Biochemist: The target is a Toprim domain-containing protein from Alphaproteobacteria, possibly just one domain of it, and the binder is a 66-residue minibinder.

The target sequence is: MAKPIHGTLAENYLRSRGINCPLGESLRFHPSCWHPSGQKLPAMVALVEGAERLAIHRTYLRADGMGKAKTEPAKAMLGSVAGGAVRLSDGSDKLIVCEGIETGLSLLSGLVRGSVSVWAALSTSGMKALTLPANPALLTVATDGDEAGQQAGHALATRATALGWKVSLLPAPDGRDWNDILMMKGAAA

The starting binder is: MSLKDKIAIELKFVYPKLKEARKIYKHRLKMNGLTKGGYYSDREIRYAKSQVDRWENDTSLIKLYQ

A model of the two together, with the target as the first chain:
């Protein structure tokens, strides 16, 4: 079973979405991951850090790597996020928090500059409950263009401000997510 | 708590569940073998198998990060 994501269907899937940033050790590939429907599907696997217990997220993929599997659910968790996040990059200048893994990877694929840590909180409740680093610094809260995501982002921003963080909001335009923005930028180049 | 410690804790939780799921599945297959396939329904067999598959999968996911 391949340990790194490189050379896998998961990498192919991400590249098909314009994602071209380095992929860290938290992201891995499972070629035949059990789905609650009883079938087995290839999956992008992500380790959650900062949670009390082990938590592993998975996104089920089509066998051709051209999209998420058309299954319900399309994603699943082993364990609980419980204040943790998938840490997509480690940088010194600021922390960027987003909800989805693909949003965070899209930001890292040329939409943001500098040495940035990007964390995917995996859900709106994950964003609200996220345990921030103890030493306040610069925080950007990146949200997709939907109301629930914006509400969760504002809740995190408020809590972070109270803890001493210098916070900025980075909302996607209404009706779009940051991967949409990445794909549009790539098409115009 | 280290990733290694978290993995050990989760395997301690999952292994008994896998053992029990396998026991149930094996039992259902045995009883149907003894009764020409009529003791447990196809749905009951598939459900027991799905539980084995679930816990085998949880084990494999956890071990992916060892």
């Amino acid at each position: 079973m391949a340990k790194p994501i490189h050379g896998t269907l998961a990498e192919n899937y991400l590249r098909s979405r314009g994602i071209n940033c380095p992929l860290g050790e938290s992201l891995r590939f499972h070629p035949s991951c059990w789905h609650p429907s009883g079938q087995k599907l290839p999956a992008m696997v992500a380790l959650v850090e900062g949670a009390e217990r082990l938590a592993i997220h998975r996104t089920y993929l089509r066998a051709d790597g051209m999209g998420k599997a058309k299954t319900e659910p399309a994603k699943a968790m082993l364990g609980s996020v419980a204040g943790g996040a998938v840490r997509l990059s480690d940088g010194s200048d600021k922390l960027i928090v987003c909800e989805g893994i693909e949003t965070g990877l899209s930001l890292l694929s040329g939409l943001v500059r500098g040495s940035v840590s990007v964390w995917a909180a995996l859900s709106t409740s994950g964003m609200k409950a996220l345990t921030l680093p103890a030493n306040p610094a610069l925080l950007t809260v990146a949200t997709d263009g939907d109301e629930a995501g914006q509400q969760a982002g504002h809740a995190l921003a408020t809590r972070a401000t109270a803890l001493g963080w210098k916070v900025s909001l980075l909302p996607a335009p209404d009706g779009r997510d940051w991967n949409d923005i990445l794909m549009m930028k790539g098409a115009a180049a | 708590m280290s990733l290694k410690d978290k993995i050990a804790i989760e395997l301690k939780f999952v292994y008994p569940k896998l053992k029990e799921a396998r026991k149930i599945y094996k039992h259902r297959l045995k009883m149907n073998g003894l009764t020409k396939g009529g003791y447990y329904s196809d749905r009951e067999i598939r459900y027991a198998k799905s539980q084995v598959d679930r816990w085998e999968n949880d084990t494999s996911l956890i071990k992916l990060y060892q």

Where do they meet?

Structural biologist: The site is a set of target strands and their neighbouring loops. It includes nonpolar V45, L47, L54, I56 and L78, the rings of H30 and W34, and basic residues such as R28 and R53. The binder lays two helices against it, with the second supplying most of the interface. All the structures and effects here are computed, not measured, and each outcome comes from comparing predicted interfaces.

Biochemist: Call the best design at each point the parent. Is predicted binding worse or better with the replacement L64M?

Structural biologist: Better. In the binder's second helix, leucine 64 rests against target V45 and hydrogen-bonds through its backbone to target R28. Methionine keeps both interactions and also reaches target F29 and H30, so its longer, flexible side chain probably fits this surface more fully. This variant becomes the parent.

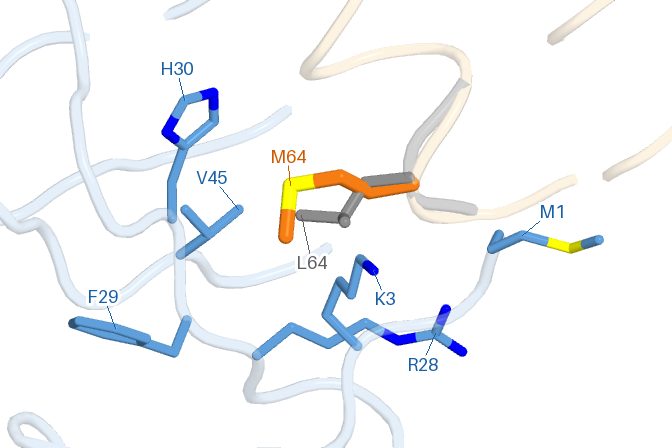
Binder L64M beside target R28, F29, H30 and V45, with the old side chain gray, the new one orange and target residues blue. Only one of the repeated predictions is pictured each time, with dashes for its possible hydrogen bonds; only those that persist from model to model count as bonds in the text.

Biochemist: Is the Y65V variant expected to bind more tightly than the parent?

Structural biologist: No, predicted binding is weaker. Tyrosine, near the end of the second helix, lies against target S26, R28, V45, L47 and I56, and hydrogen-bonds to the backbones of S26 and L47. Valine retains only the packing with L47 and I56. It is apparently too short to span the site, and it has no hydroxyl. Tyrosine stays.

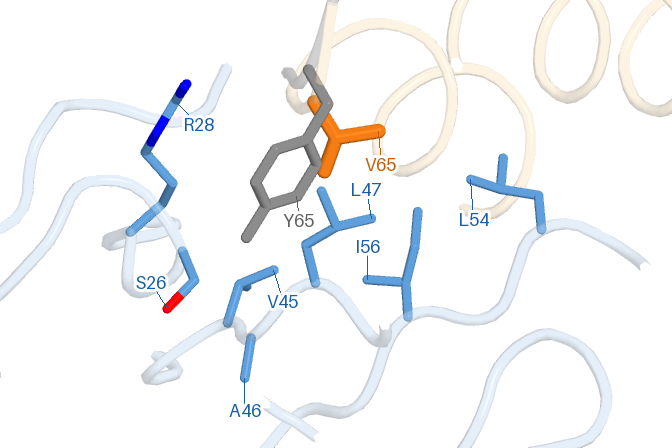
Binder Y65V among target S26, R28, V45, L47 and I56.

Biochemist: After L3Q, does the modelled binder attach better than before?

Structural biologist: No, about as before. Leucine 3, early in the first helix, leans on target L47, which the polar glutamine only grazes. That contact seems to contribute little, and the parent keeps its leucine.

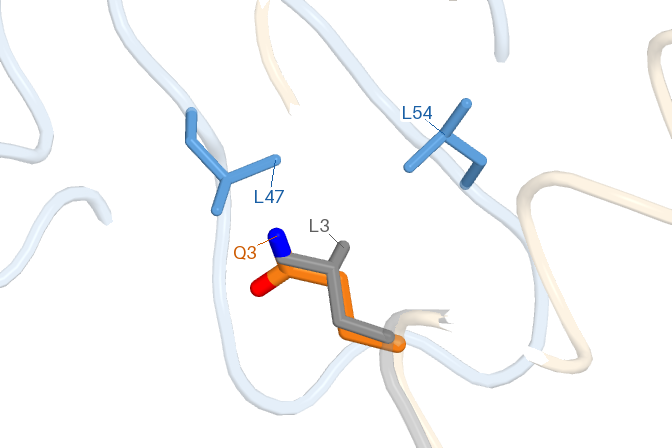
Binder L3Q with target L47 and L54.

Biochemist: Is the binder predicted to bind better with D58I?

Structural biologist: No, worse. Aspartate 58 in the second helix touches target L78, whereas isoleucine makes no lasting contact. Elsewhere, binder N57 gains a hydrogen bond to the backbone of target S32 and packing with target C33, and binder L61 reaches target I56. Those gains evidently don't compensate, and the contacts leave the decline only partly explained. Aspartate is retained.

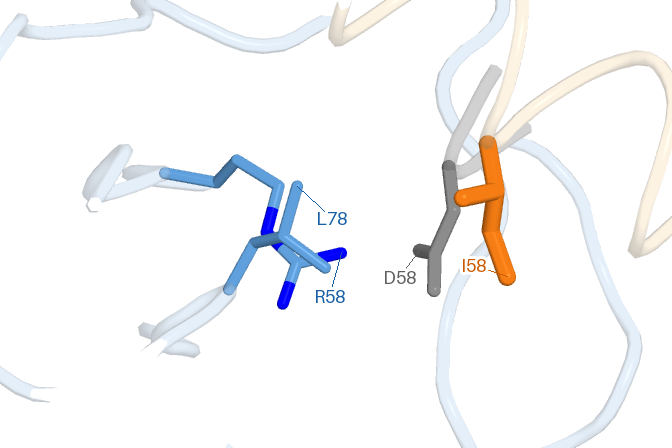
Binder D58I near target R58 and L78.

Biochemist: Is computed binding worse or better with R54Y?

Structural biologist: Neither; it is essentially unchanged. Arginine and tyrosine at this second-helix position both lie against target W34. Each has a flat group suited to a tryptophan ring, which may make them interchangeable here. The parent stands.

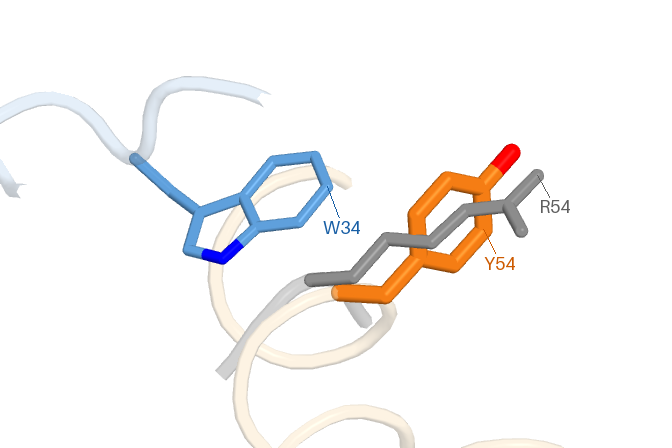
Binder R54Y next to target W34.

Biochemist: Does the K63R variant bind more tightly in the prediction?

Structural biologist: No, there is little difference. Position 63 is in the second helix, but neither lysine nor arginine engages the target consistently, and the positive charge is conserved. The replacement isn't carried forward.

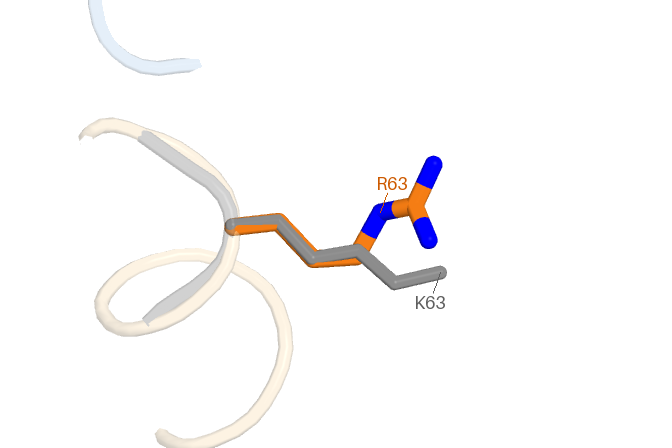
Binder K63R, with no target residue close enough to be drawn.

Biochemist: After Y65E, is the binder expected to attach better?

Structural biologist: No, it is predicted to attach less well. Glutamate touches only target L47, giving up the tyrosine's hydrogen bonds and the rest of its packing. Binder M64 also loses contact with target H30. A charged carboxylate is probably a poor substitute for a ring on this largely nonpolar patch, so the parent keeps Y65.

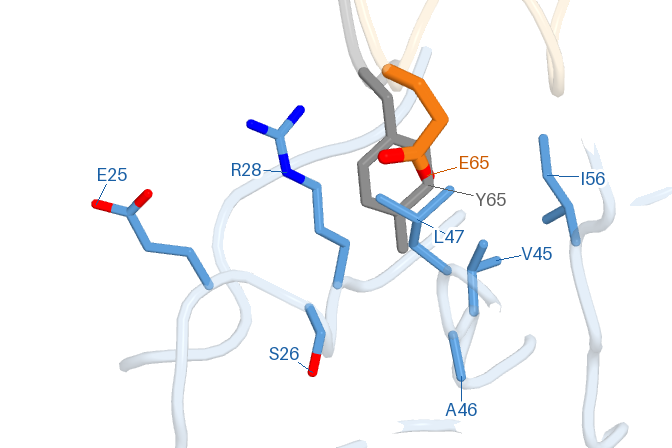
Binder Y65E among target E25, S26, R28, V45, L47 and I56.

Biochemist: Does the modelled binder bind better with Y65L?

Structural biologist: No, far worse. Leucine contacts target L54 and I56, but loses S26, R28, V45 and L47, along with the hydrogen bonds. Hydrophobicity alone appears insufficient, perhaps because a branched side chain cannot lie where the flat ring does. The contacts don't establish why the penalty is so large. Tyrosine again stays.

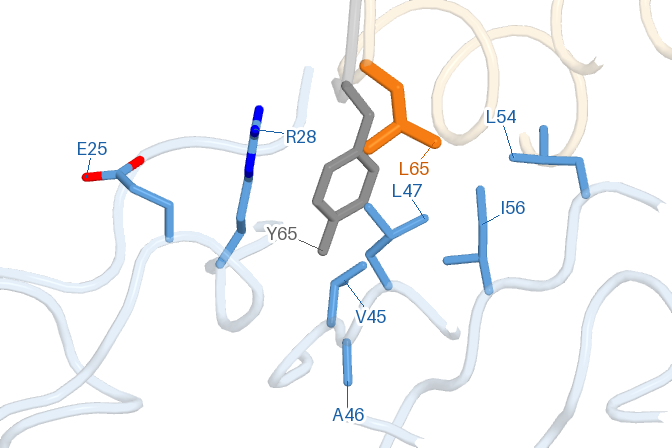
Binder Y65L among target R28, V45, L47, L54 and I56.

Biochemist: Is predicted binding worse or better with E10A?

Structural biologist: Better. Glutamate 10 in the first helix forms a salt bridge with target R53 and touches target L54. Alanine gives up the bridge but keeps the L54 contact, and binder K6 now settles against R53. A salt bridge can cost as much in lost hydration and mobility as it returns, and the smaller residue may let the helix sit more comfortably. E10A joins L64M in the parent.

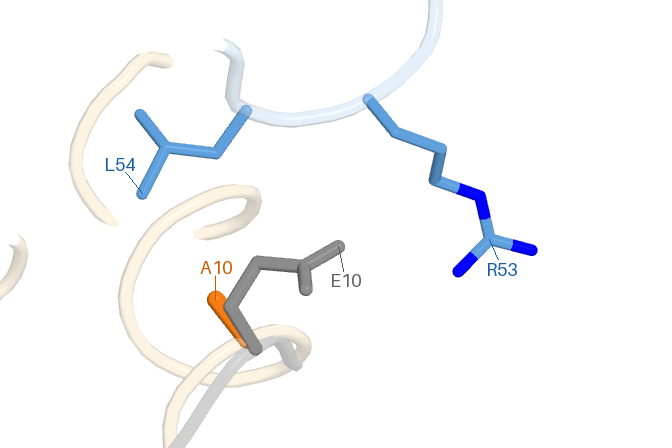
Binder E10A beside target R53 and L54.

Biochemist: Is the N57T variant computed to bind more tightly than that parent?

Structural biologist: Yes, the prediction is tighter binding. Both residues, in the second helix, pack against target C33 and W34 and hydrogen-bond to the W34 backbone. The differences lie earlier in the helix, where binder S50 gains hydrogen bonds to W34, including through its own backbone. Binder K49 also comes near target K40, a potentially repulsive pairing. Threonine may shift how the helix sits, with the new bonds outweighing that repulsion. N57T is carried forward.

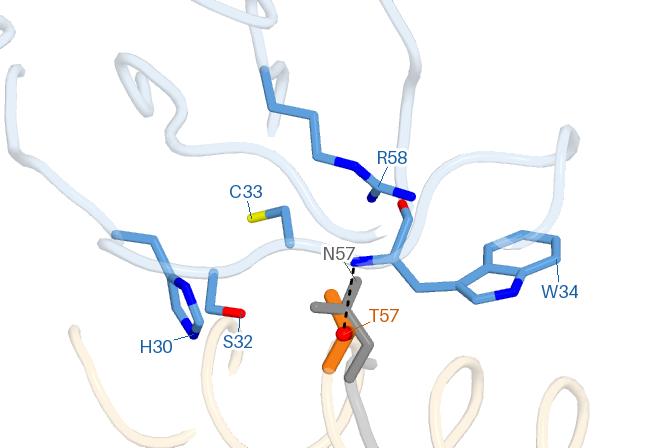
Binder N57T with target H30, S32, C33, W34 and R58.

Biochemist: After I9H, is the binder predicted to attach better?

Structural biologist: No, about as before. Isoleucine 9 in the first helix rests on target R53. Histidine does too and adds a hydrogen bond to it, but that may merely replace a bond to water. Isoleucine remains.

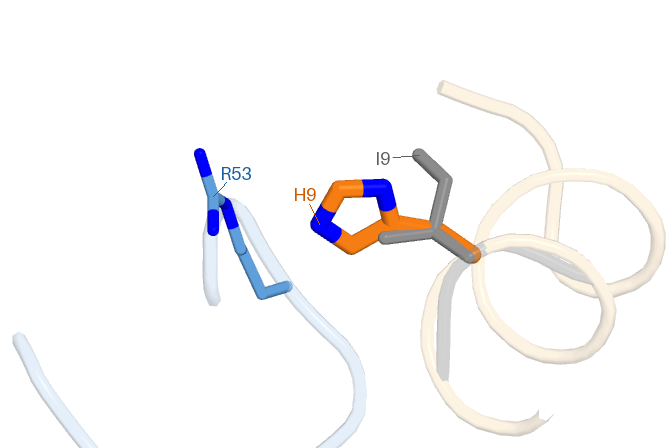
Binder I9H next to target R53.

Biochemist: Does Y65W improve the modelled binding?

Structural biologist: No, it is about the same. Tryptophan loses the tyrosine's hydrogen bonds, yet still covers target S26, R28, V45, L47 and I56, and adds A46. This suggests that broad aromatic packing is what the smaller replacements lack, though the extra surface may also be offsetting the lost bonds. The parent keeps tyrosine.

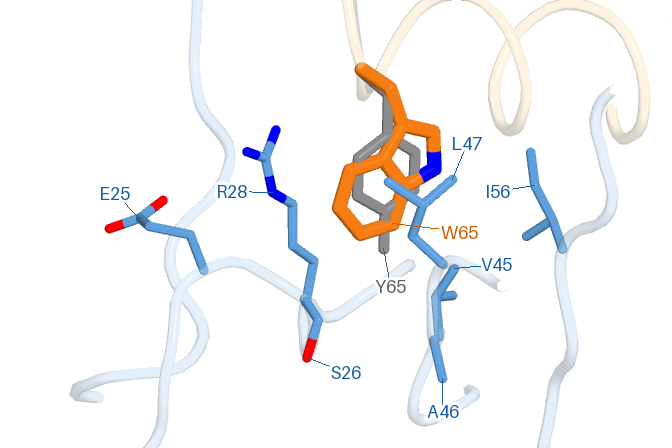
Binder Y65W among target S26, R28, V45, A46, L47 and I56.

Biochemist: Is expected binding worse or better with W55Y?

Structural biologist: Neither. At this second-helix position, tryptophan has no persistent contact with the target, and nor does tyrosine. Exchanging the rings seems to matter little to the interface, and W55 stays.

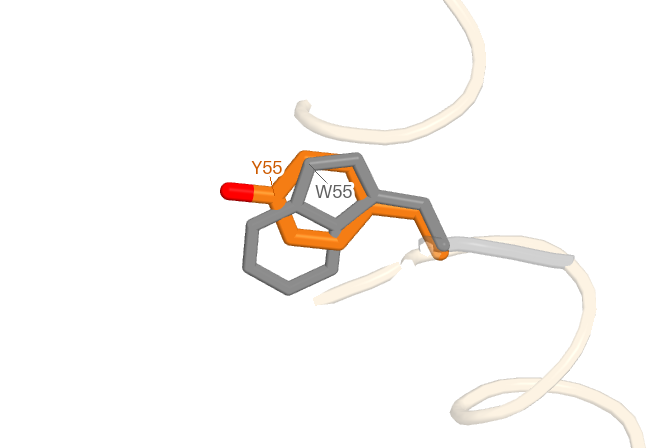
Binder W55Y, with no target residue near enough to show.

Biochemist: Is the L61M variant predicted to bind more tightly than the parent?

Structural biologist: No, it is essentially level. Leucine 61 in the second helix already sits among target H30, V45, I56, R58 and L78. Methionine meets the same residues, while binder M64 loses its contact with V45. Unlike at position 64, methionine reaches nothing new, which may be why it brings no gain. Leucine is kept.

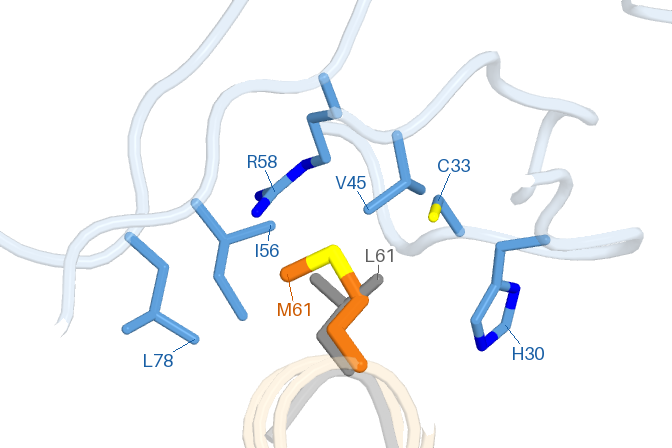
Binder L61M among target H30, V45, I56, R58 and L78.

Biochemist: After S60D, does the binder attach better in the prediction?

Structural biologist: No, much as before. Serine 60 in the second helix hydrogen-bonds to target H30. Aspartate preserves that bond and adds some packing against the ring. Either small polar group seems an adequate partner for the histidine, and serine stays.

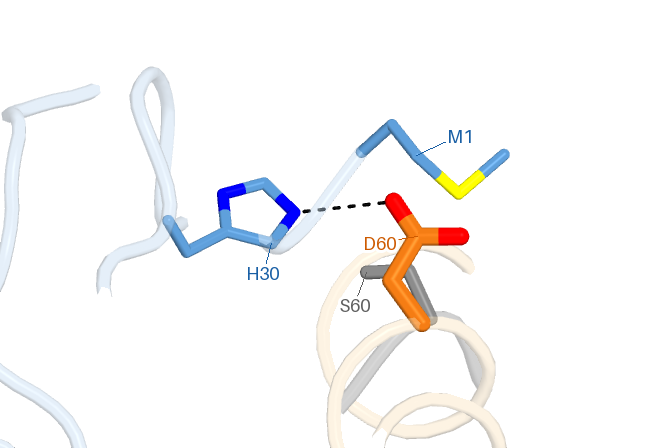
Binder S60D with target M1 and H30.

Biochemist: Is the binder computed to bind better with Y65T?

Structural biologist: No, worse. Threonine keeps only the packing with target L47 and I56. It has a hydroxyl, but presumably holds it too close to the helix to reach the target backbone as tyrosine does. Binder L3 also loses target L47, and binder M64 loses target H30, so the disturbance spreads beyond the replaced residue. The parent is unchanged.

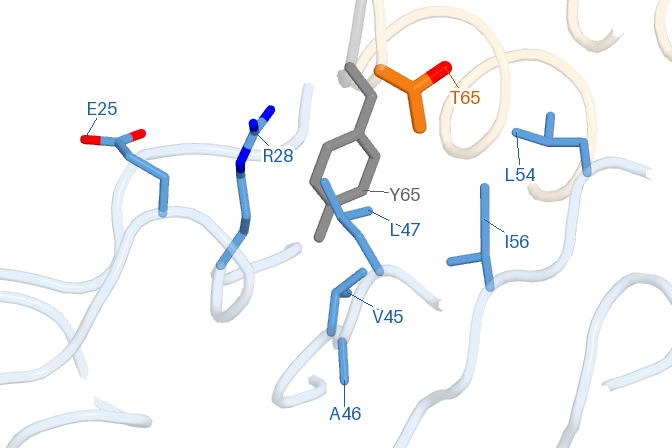
Binder Y65T among target R28, V45, L47, L54 and I56.

Biochemist: Is modelled binding worse or better with D53F?

Structural biologist: Neither; it holds about steady. In the parent, aspartate 53 of the second helix lies against target W34 and K40 and forms a salt bridge with that lysine. Phenylalanine trades the bridge for added packing with target C33, and binder K49 is no longer close to the like-charged K40. The gains and losses plausibly cancel, and aspartate is retained.

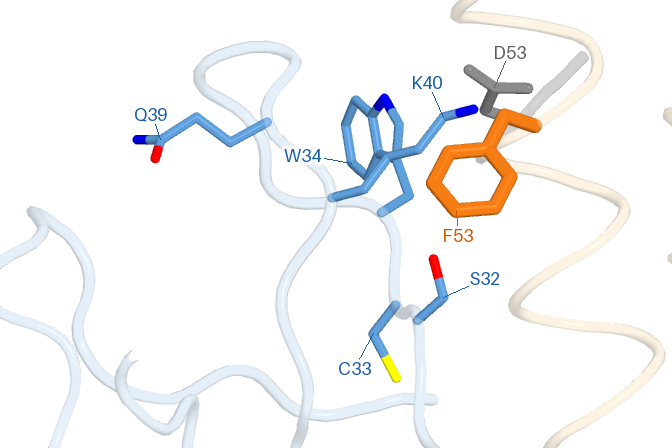
Binder D53F beside target C33, W34 and K40.

Biochemist: Is the R54K variant expected to bind more tightly?

Structural biologist: No, predicted binding is essentially unchanged. Lysine rests against target W34, as arginine and tyrosine do, so this contact appears to require neither a flat group nor a positive charge. Arginine stays.

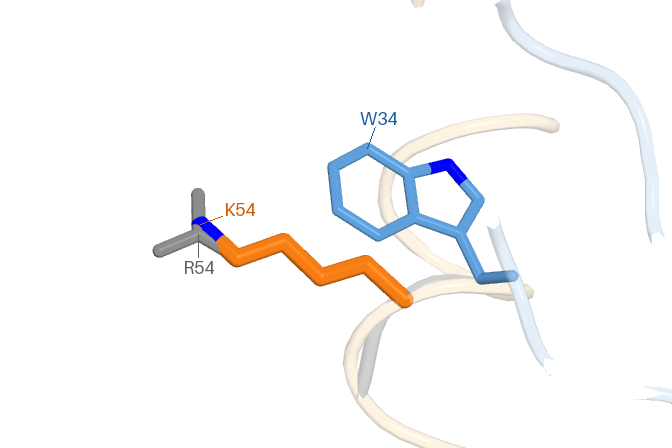
Binder R54K next to target W34.

Biochemist: Which design comes out best overall?

Structural biologist: The one combining L64M, E10A and N57T. Its predicted binding is far better than the starting binder's, and its interface is modelled with confidence.

Its sequence is: MSLKDKIAIALKFVYPKLKEARKIYKHRLKMNGLTKGGYYSDREIRYAKSQVDRWETDTSLIKMYQ

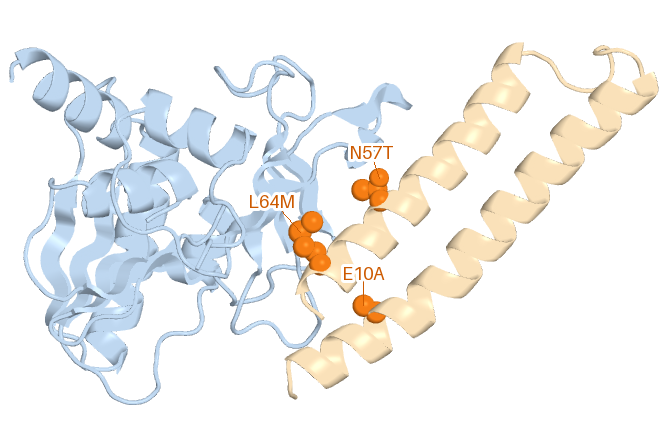
The whole final complex, with the target pale blue, the binder pale orange and the side chains that differ from the start as orange spheres.

Biochemist: What does this target want from a binder, then?

Structural biologist: The predictions favor an interface carried by the end of the second helix. Binder position 65 needs a large aromatic residue, tyrosine or tryptophan, spanning the target patch around R28, V45, L47 and I56. Beside it, methionine is preferred to leucine at 64, while either serves at 61. Binder I62 extends the nonpolar face to target L54 and L78, although no variant tests it.

Near target W34, the predictions favor threonine over asparagine at binder position 57, and in the first helix they favor alanine over glutamate at 10, even at the cost of a salt bridge. Serine or aspartate at binder position 60 can partner target H30. Binder positions 3, 9, 53, 54, 55 and 63 tolerate the replacements tried without benefiting from them.

The replacements to avoid are valine, threonine, glutamate and especially leucine at binder position 65, and isoleucine in place of aspartate at 58. An added hydrogen bond or a more hydrophobic side chain does not by itself improve predicted binding, so each is best judged together with what its neighbours gain or lose.